# Mutating a nanobody against a mussel TIR domain

A loop tryptophan, flanked by methionines and a tyrosine, marks this site on a TIR domain-containing protein from Mytilus coruscus. Nearby lie a β-strand and a helix bearing charged side chains. All structures and outcomes here were computed, and none was measured.

Target sequence: MRRMYRHYRKLQDETTSYEFDAFVVYSSNDTTLVKDTLVQFLEKDNDFKLCLHQRDFRAGENIVDNIIDAICKSREVVIVITQEYLDSQWGKFEIDMSRMQLHQRNKNMLILIMLEDISYQRMPDSLKHIWQGIICLEIDENLFQLNIIDQNSMFGKRLFESLKT

Starting nanobody: QVQLVESGGGLVQAGASLRLSCAASGSITYTSDASMGWYRQAPGKQRELVAAINRFTEETNYADSVKGRFTISRDRAKNMVYLQMNSLKPEDTAVYYCNFGEKFLDELEESWGQGTQVTVSS

Co-folded model of the target and the binder:
């Protein structure tokens, strides 16, 4: 028997103003894919305000300060998961800072987009500890083959709904 | 939509083993709260959970009546789930259904296979 005990919703955040709807983090090898799919879908097609590492971080500024600022000013953090991202030192830092912000806000703010078939065992312990509180979306086949996110696809609908609330 | 195709059912003697397979295809967008598993239904009875495995964490859940005899497993690369059924008893006779279920923002979505018959004779 499955139980649906509670209506959990992200309450109150609908009235809070953040500079960005999402900070999107990814490996530099995925920059073209992120720009052509996620930015197109979220910013151009759906009017979300995004903060992107390569577009919105300024040359000459401390990278650590840029990451902290982006996380604090964003309602959600969208993490494009690849093995390269998980192996990076900045990936670990971004995850840890997002967890601190999640704790401060007492609500889920992490959305994972799985670009690769990575086992749960390969996930960092910091993500495993909060796994129940994060949204994880596995790849849409149209993303790889057509370089688009279809608004009417399961992936497109779920990604939109994850950020709307 | 996820499409599910079962195989491996049949008629066996009590004490024998069977291995059921379920192939999943179609839409592959899954959430972290997604599971695959097996349900069974004997004539005149309600459909009951046999075993389930979380698609991502691989946590398993078994009905008490099959613990220690049945093992659920999966092959990530092939999108397959398996049910190894050992020490079969006549009361295990049922139609076995593959199930895929996922929750997203408190909404449950399920897919079912057409079922495969397992018959265990005395």
């Amino acid at each position: 028997m499955r139980r649906m005990y509670r209506h959990y919703r992200k309450l109150q955040d609908e009235t809070t103003s953040y500079e960005f709807d999402a900070f999107v983090v990814y490996s530099s090898n995925d920059t073209t894919l992120v720009k052509d799919t996620l930015v197109q879908f979220l910013e151009k097609d759906n009017d979300f305000k995004l903060c992107l590492h390569q577009r919105d971080f300024r040359a000459g500024e401390n990278i650590v300060d840029n990451i902290i600022d982006a996380i604090c000013k964003s309602r959600e953090v969208v993490i494009v998961i690849t093995q390269e991202y998980l192996d990076s030192q900045w990936g670990k830092f971004e995850i840890d800072m997002s967890r601190m912000q999640l704790h401060q806000r007492n609500k889920n703010m992490l959305i994972l987009i799985m670009l690769e078939d990575i086992s749960y065992q390969r996930m960092p312990d910091s993500l495993k500890h909060i796994w129940q509180g994060i949204i994880c979306l596995e790849i849409d086949e149209n993303l790889f083959q057509l370089n688009i996110i279809d608004q009417n696809s399961m992936f497109g609908k779920r990604l939109f709904e994850s950020l709307k609330t | 939509q996820v499409q599910l195709v079962e195989s491996g059912g049949g008629l066996v003697q009590a004490g024998a083993s069977l291995r059921l397979s379920c192939a999943a295809s179609g839409s592959i967008t899954y959430t972290s709260d997604a599971s695959m598993g097996w349900y069974r239904q004997a004539p005149g009875k309600q459909r009951e959970l046999v075993a389930a495995i979380n698609r991502f964490t691989e946590e398993t859940n078994y009905a008490d009546s099959v613990k220690g005899r049945f093992t659920i497993s999966r092959d990530r690369a092939k999108n397959m789930v398996y049910l190894q059924m050992n020490s079969l008893k006549p009361e295990d006779t049922a139609v076995y259904y593959c199930n895929f279920g996922e929750k997203f923002l408190d909404e449950l979505e399920e897919s079912w296979g057409q079922g495969t018959q397992v018959t265990v004779s005395s």

Numbering is sequential along each chain, without an antibody scheme. Mutations always refer to the nanobody, and each variant was compared with its parent, the best design up to that point.

## T31V, S32N and E107K

In CDR1, Thr31 lay against target Arg158, while Ser32 touched target Trp131 and paired backbones with Cys136. Glu107 in CDR3 had no steady partner. The combination was predicted to be advantageous and became the parent. Val31 now paired with the backbone of target Cys136, binder Thr29 paired with target Glu138, and Asn32 hydrogen-bonded to the target backbone at Trp131, Ile134 and Cys136. Lys107 remained free. A better fit along the strand may explain the gain.

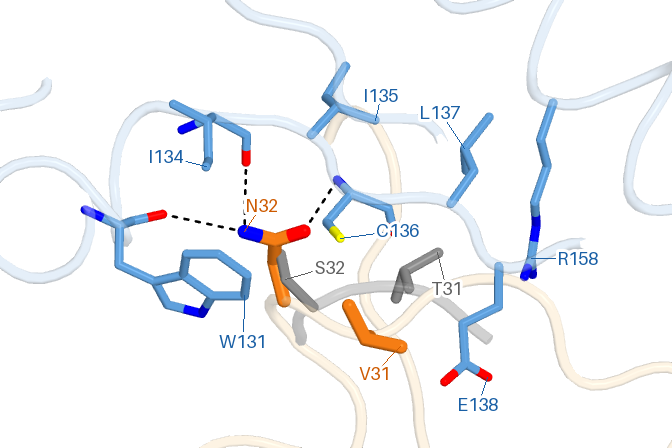
S32N and T31V near target Trp131, Cys136 and Glu138, with old side chains gray, new ones orange and target residues blue. Dashes in these pictures mark polar contacts in a single prediction; the text follows the consensus of the predictions, so the two can differ.

## T29D and F56W

Thr29 also rested on target Met154 and Phe155. Phe56 in CDR2 occupied a patch formed by target Met114, Ser119, Tyr120, Met123 and Trp131. The pair was predicted to be severely damaging, and no reliable complex emerged. Either a charge against nonpolar residues or an oversized ring could have been responsible.

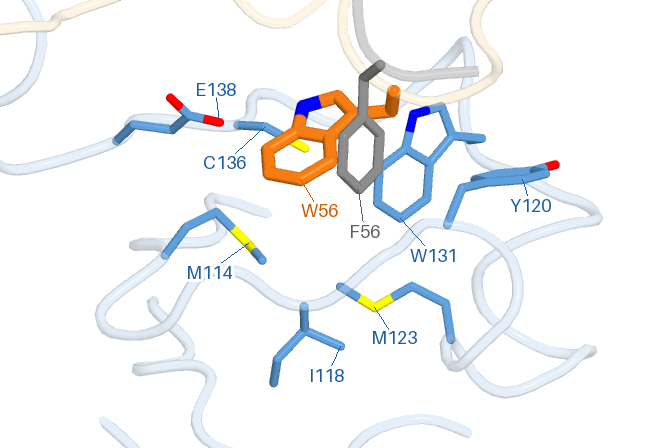
F56W among target Met114, Tyr120, Met123 and Trp131.

## T29V and K107L

Valine replaced the hydroxyl of Thr29, beside target Met154 and Phe155, with a methyl group; Lys107 had no lasting contact. This variant was predicted to be damaging. Val29 kept that packing and added target Leu137, but lost the backbone bond to Glu138, suggesting that extra nonpolar contact could not replace strand pairing.

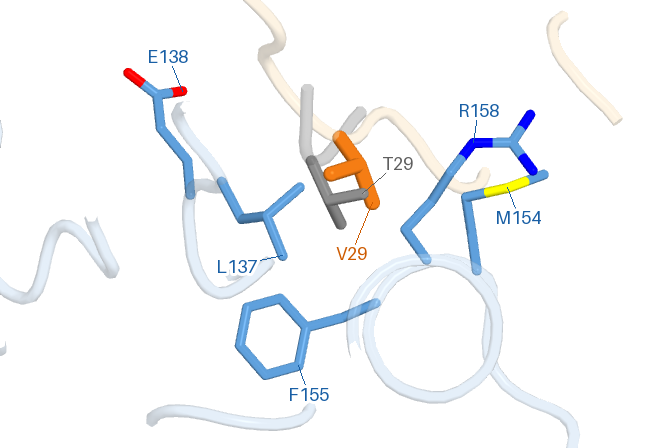
T29V near target Leu137, Glu138, Met154 and Phe155.

## E102Y and F104Q

In CDR3, Glu102 formed a salt bridge with target Arg158, and Phe104 lay on that arginine and Ile135. Replacing both was predicted to be highly damaging. No dependable binding mode was found, plausibly because the arginine lost both a countercharge and an aromatic neighbor.

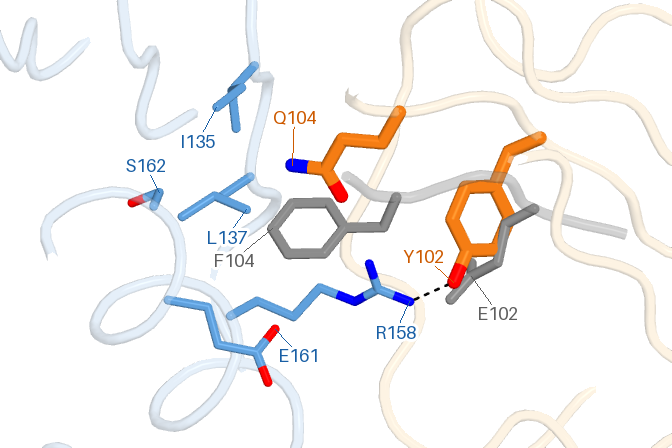
E102Y and F104Q near target Ile135, Arg158 and Glu161.

## E102Q, K103R and K107E

Of these residues, only Glu102 engaged the target steadily, through Arg158. The prediction was that the set would be damaging. Gln102 merely grazed the arginine, and CDR1 reverted to its original pairing with target Glu138. Glutamine resembles glutamate but is neutral, so lost charge was a likely contributor.

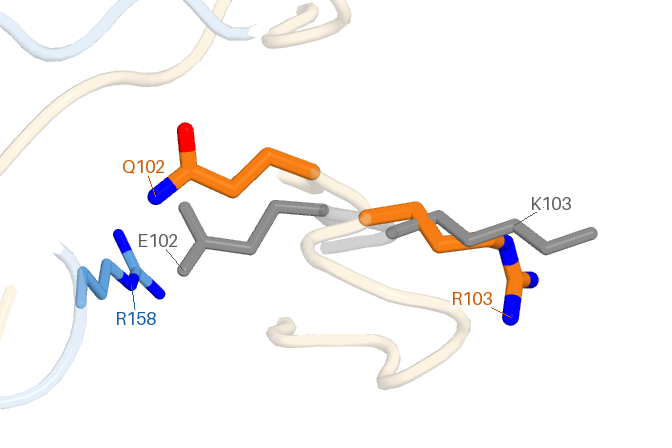
E102Q and K103R with target Arg158.

## F56I and T57F

Phe56 covered the patch around target Trp131, with Thr57 beside it on Tyr120. Moving the ring one position along was predicted to be very damaging. Ile56 retained only target Trp131, while Phe57 reached Tyr120, Met123 and Trp131. Neither packed on Met114 or Ser119, so the relocated ring apparently filled the patch less well.

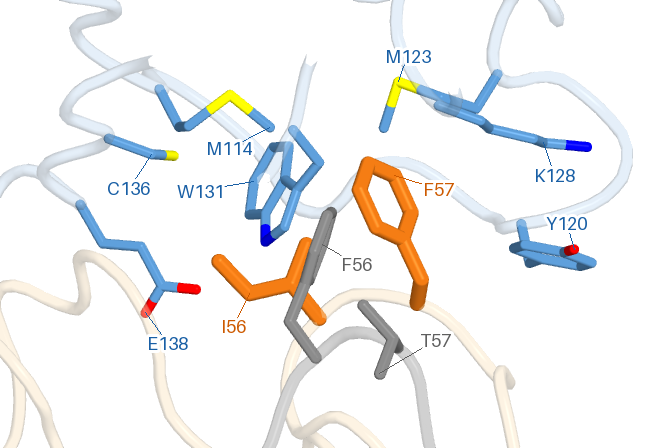
F56I and T57F near target Met114, Tyr120, Met123 and Trp131.

## N32I, F56M and F104Y

Asn32 bonded to the target backbone, Phe56 occupied the Trp131 patch, and Phe104 touched target Ile135 and Arg158. Together the mutations were predicted to be severely damaging, leaving the complex uncertain. Isoleucine cannot make side-chain hydrogen bonds and methionine lacks a flat ring, but blame could not be apportioned.

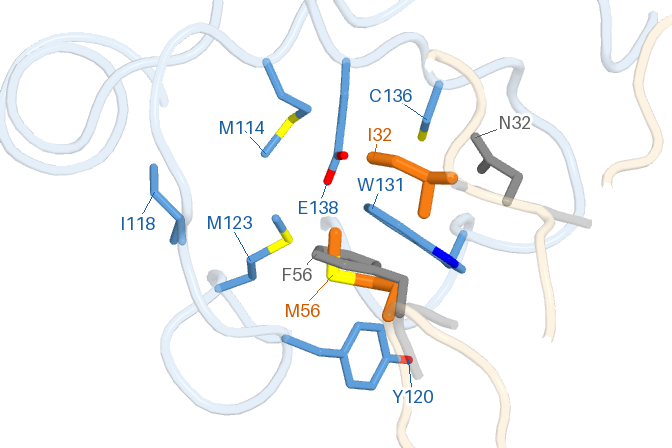
N32I and F56M near target Tyr120, Trp131 and Cys136.

## S27Y, T29Y and T57F

Ser27 brushed target Met154, Thr29 sat between Glu138 and Phe155, and Thr57 touched Tyr120. Three aromatic replacements were predicted to be strongly damaging. Tyr29 bonded to the backbone of target Phe155 instead of Glu138, and binder Asn32 lost its bond to Cys136. The nanobody shifted, probably to accommodate the added bulk.

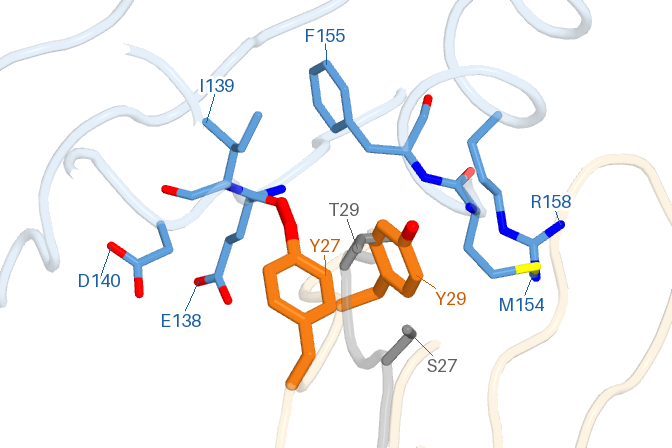
S27Y and T29Y near target Glu138, Asp140, Met154 and Phe155.

## R55N and F104G

Arg55 in CDR2 made a salt bridge with target Glu138, and Phe104 leaned on Ile135 and Arg158. This pair was predicted to be highly damaging and yielded no credible pose. Removing a charge pair and a ring together may have loosened two loops at once.

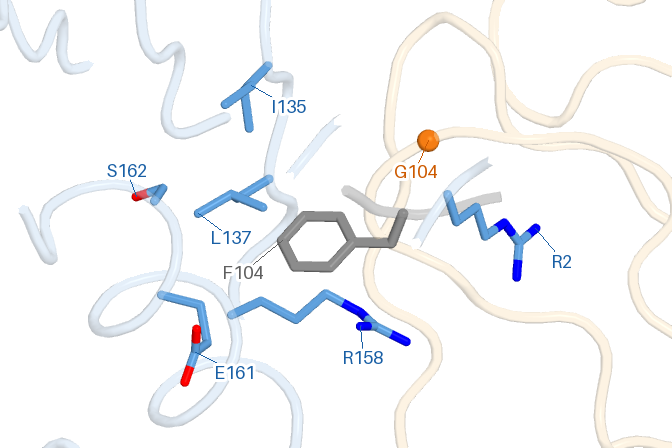
F104G near target Ile135, Arg158 and Glu161.

## N32L, L105K and D106Y

Asn32 bonded to the target backbone, Leu105 touched target Glu161, and Asp106 paired with target Arg6. The variant was predicted to be damaging. Leu32 kept only a backbone-to-backbone bond with Cys136, binder Thr29 lost its contacts, and the Arg6 bridge disappeared. New bonds from Lys105 to the backbone of target Glu161 and Lys164 apparently did not compensate.

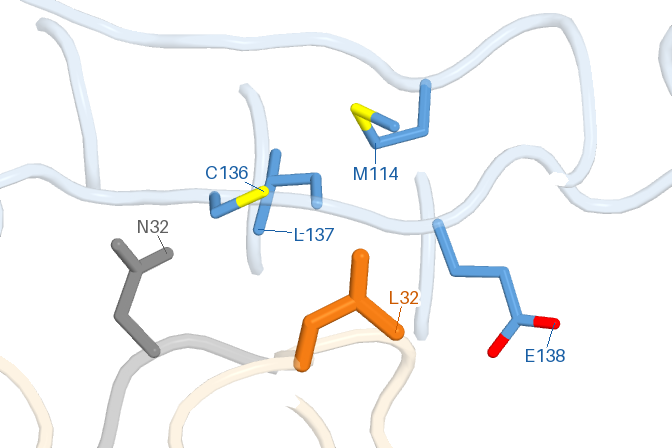
N32L near target Cys136 and Glu138, with the old binder laid onto the new pose.

## S27N and Y30K

Ser27 scarcely reached target Met154, whereas Tyr30 packed against Ile135, Leu137 and Arg158. These mutations were predicted to be severely damaging, with no trustworthy complex. Lysine would presumably sit poorly between nonpolar side chains and another positive charge.

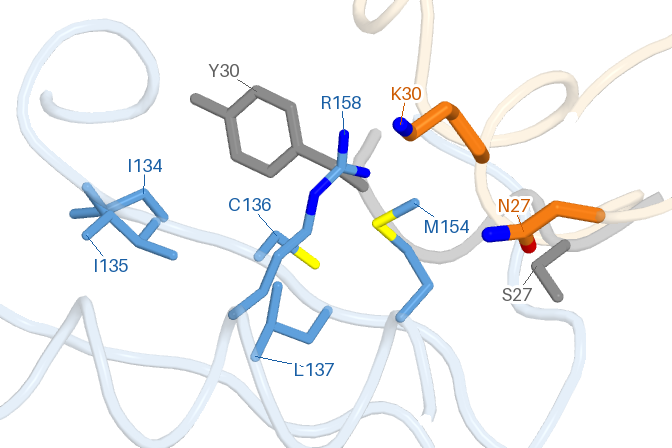
S27N and Y30K near target Ile135, Leu137, Met154 and Arg158, with the variant laid onto the parent's pose.

## I28F, E102M and L105G

Ile28 grazed target Glu138, Glu102 paired with Arg158, and Leu105 lay on Glu161. The predicted effect was very damaging. Phe28 gained nothing, Met102 hardly met the arginine, and Gly105 made no steady contact. The two CDR3 losses offered the likeliest explanation.

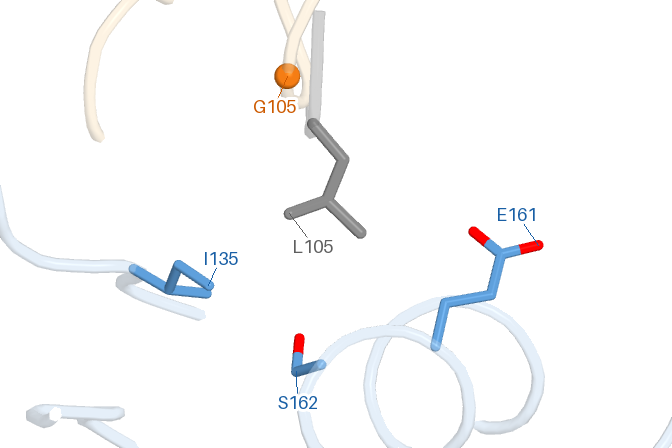
L105G near target Ile135, Glu161 and Ser162.

## V31N and E102Q

Val31 packed on target Cys136 and Glu138, and Glu102 countered the charge of Arg158. Two amides in their place were predicted to be damaging. Both made only glancing contacts, and the backbone bonds from binder positions 29 and 31 vanished. Valine's preference for strand geometry may have mattered alongside the lost charge.

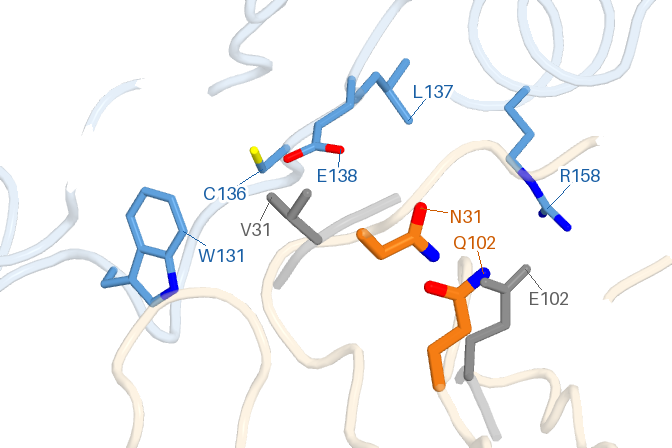
V31N and E102Q near target Cys136, Glu138 and Arg158.

## Y30L and N32S

Tyr30 rested on target Ile135, Leu137 and Arg158, and Asn32 bonded to the backbone of Trp131, Ile134 and Cys136. This pair was predicted to be advantageous and became the new parent. Leu30 touched the target only lightly, while the restored Ser32 bonded to Ile134 and paired backbones with Cys136. Binder Thr29 gained a hydrogen bond to target Arg158, and Phe104 and Leu105 added packing. Smaller side chains may have let the loops settle closer.

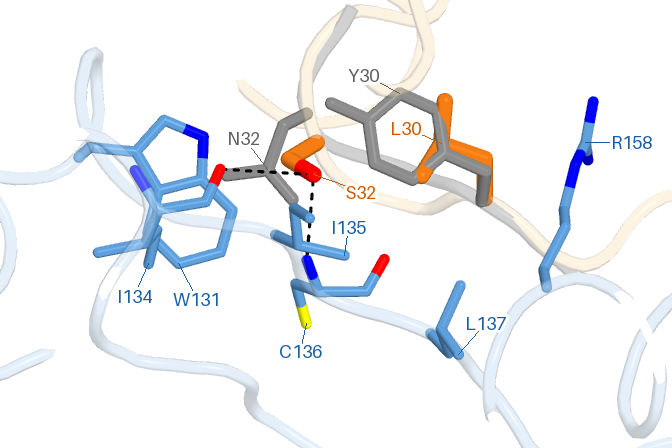
Y30L and N32S near target Trp131, Ile134, Ile135, Cys136 and Arg158.

## D33F and T57K

Asp33 had no steady partner, and Thr57 touched target Tyr120. Changing both was predicted to be strongly damaging. Phe33 reached target Gln132 and Lys57 added Trp131, but binder Ser32 lost its backbone pairing with Cys136. The larger residues perhaps pulled CDR1 out of alignment.

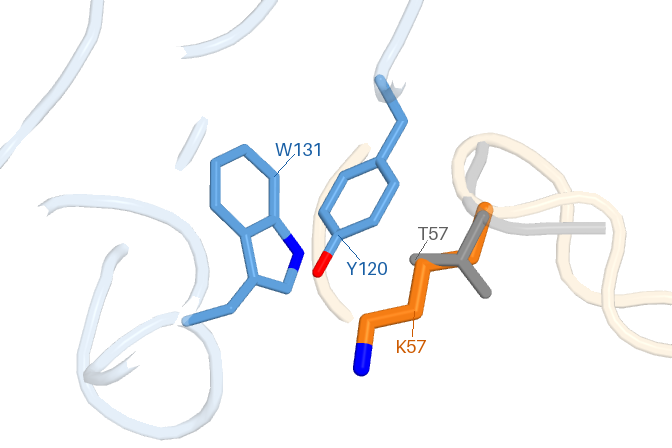
T57K beside target Tyr120 and Trp131.

## L30I and F56M

Leu30 skimmed the target strand and Arg158, while Phe56 filled the Trp131 patch. Though conservative, the substitutions were predicted to be highly damaging. Ile30 packed on target Leu137 and Arg158, but Met56 missed Met114 and Ser119, and binder Ser32 lost its backbone pairing. A flexible thioether seemed a poor substitute for the ring, although isoleucine may have contributed.

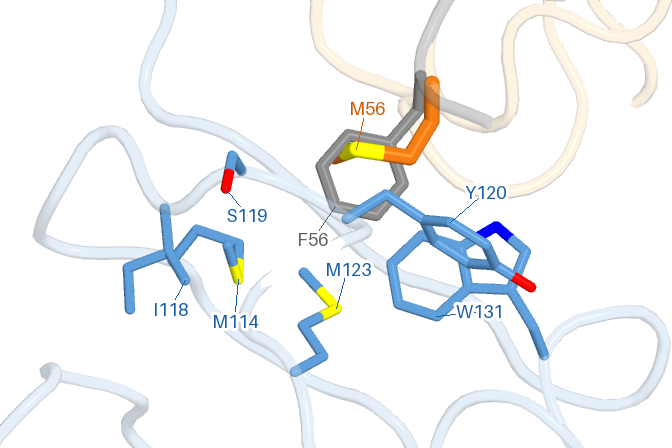
F56M among target Met114, Ser119, Tyr120, Met123 and Trp131.

## L30K, D33Y and E102L

Leu30 lay lightly along the target strand, Asp33 was free, and Glu102 paired with target Arg158. The set was predicted to be severely damaging. Lys30 formed salt bridges with target Asp117 and Glu138, and Tyr33 touched Ile135. However, the Glu102 bridge and the backbone bond of binder Thr29 were lost, which probably outweighed those gains.

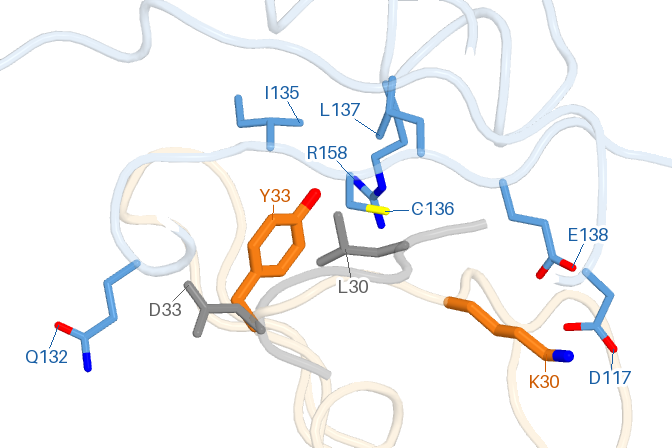
L30K and D33Y near target Asp117, Ile135, Glu138 and Arg158.

## The resulting design

The best design carried Y30L, T31V and E107K, with Ser32 restored. It was predicted to be far better than the starting nanobody, with a confidently modelled interface.

Final sequence: QVQLVESGGGLVQAGASLRLSCAASGSITLVSDASMGWYRQAPGKQRELVAAINRFTEETNYADSVKGRFTISRDRAKNMVYLQMNSLKPEDTAVYYCNFGEKFLDKLEESWGQGTQVTVSS

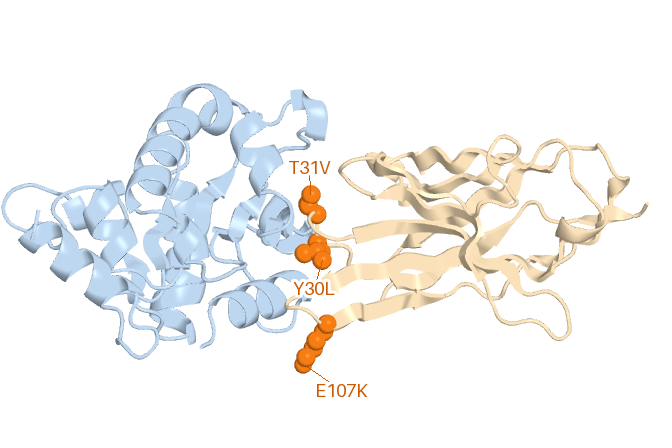
The final complex, with the target pale blue, the nanobody pale orange and side chains differing from the start as orange spheres.

## What the target wants

Because mutations came in groups, preferences at individual positions remain inferences. The predictions favored CDR1 pairing its backbone with target Cys136 and Glu138, using threonine at binder position 29, leucine at 30, valine at 31 and a small polar residue at 32. They also favored Phe56 in the patch around target Trp131, with compact Thr57 beside it.

Charge pairs completed the modelled interface: binder Glu102 and Glu109 met target Arg158, Arg55 met target Glu138, and framework Arg76 met target Asp117 and Glu138. Nonpolar binder residues Phe104 and Leu105 covered target Ile135 and Glu161.

The predictions disfavored every variant that replaced Phe56 or neutralized Glu102, along with those carrying lysine at 30, large aliphatic residues at 32 or bulk at 29, 33 or 57. New side-chain contacts did not make up for lost pairing with the target strand.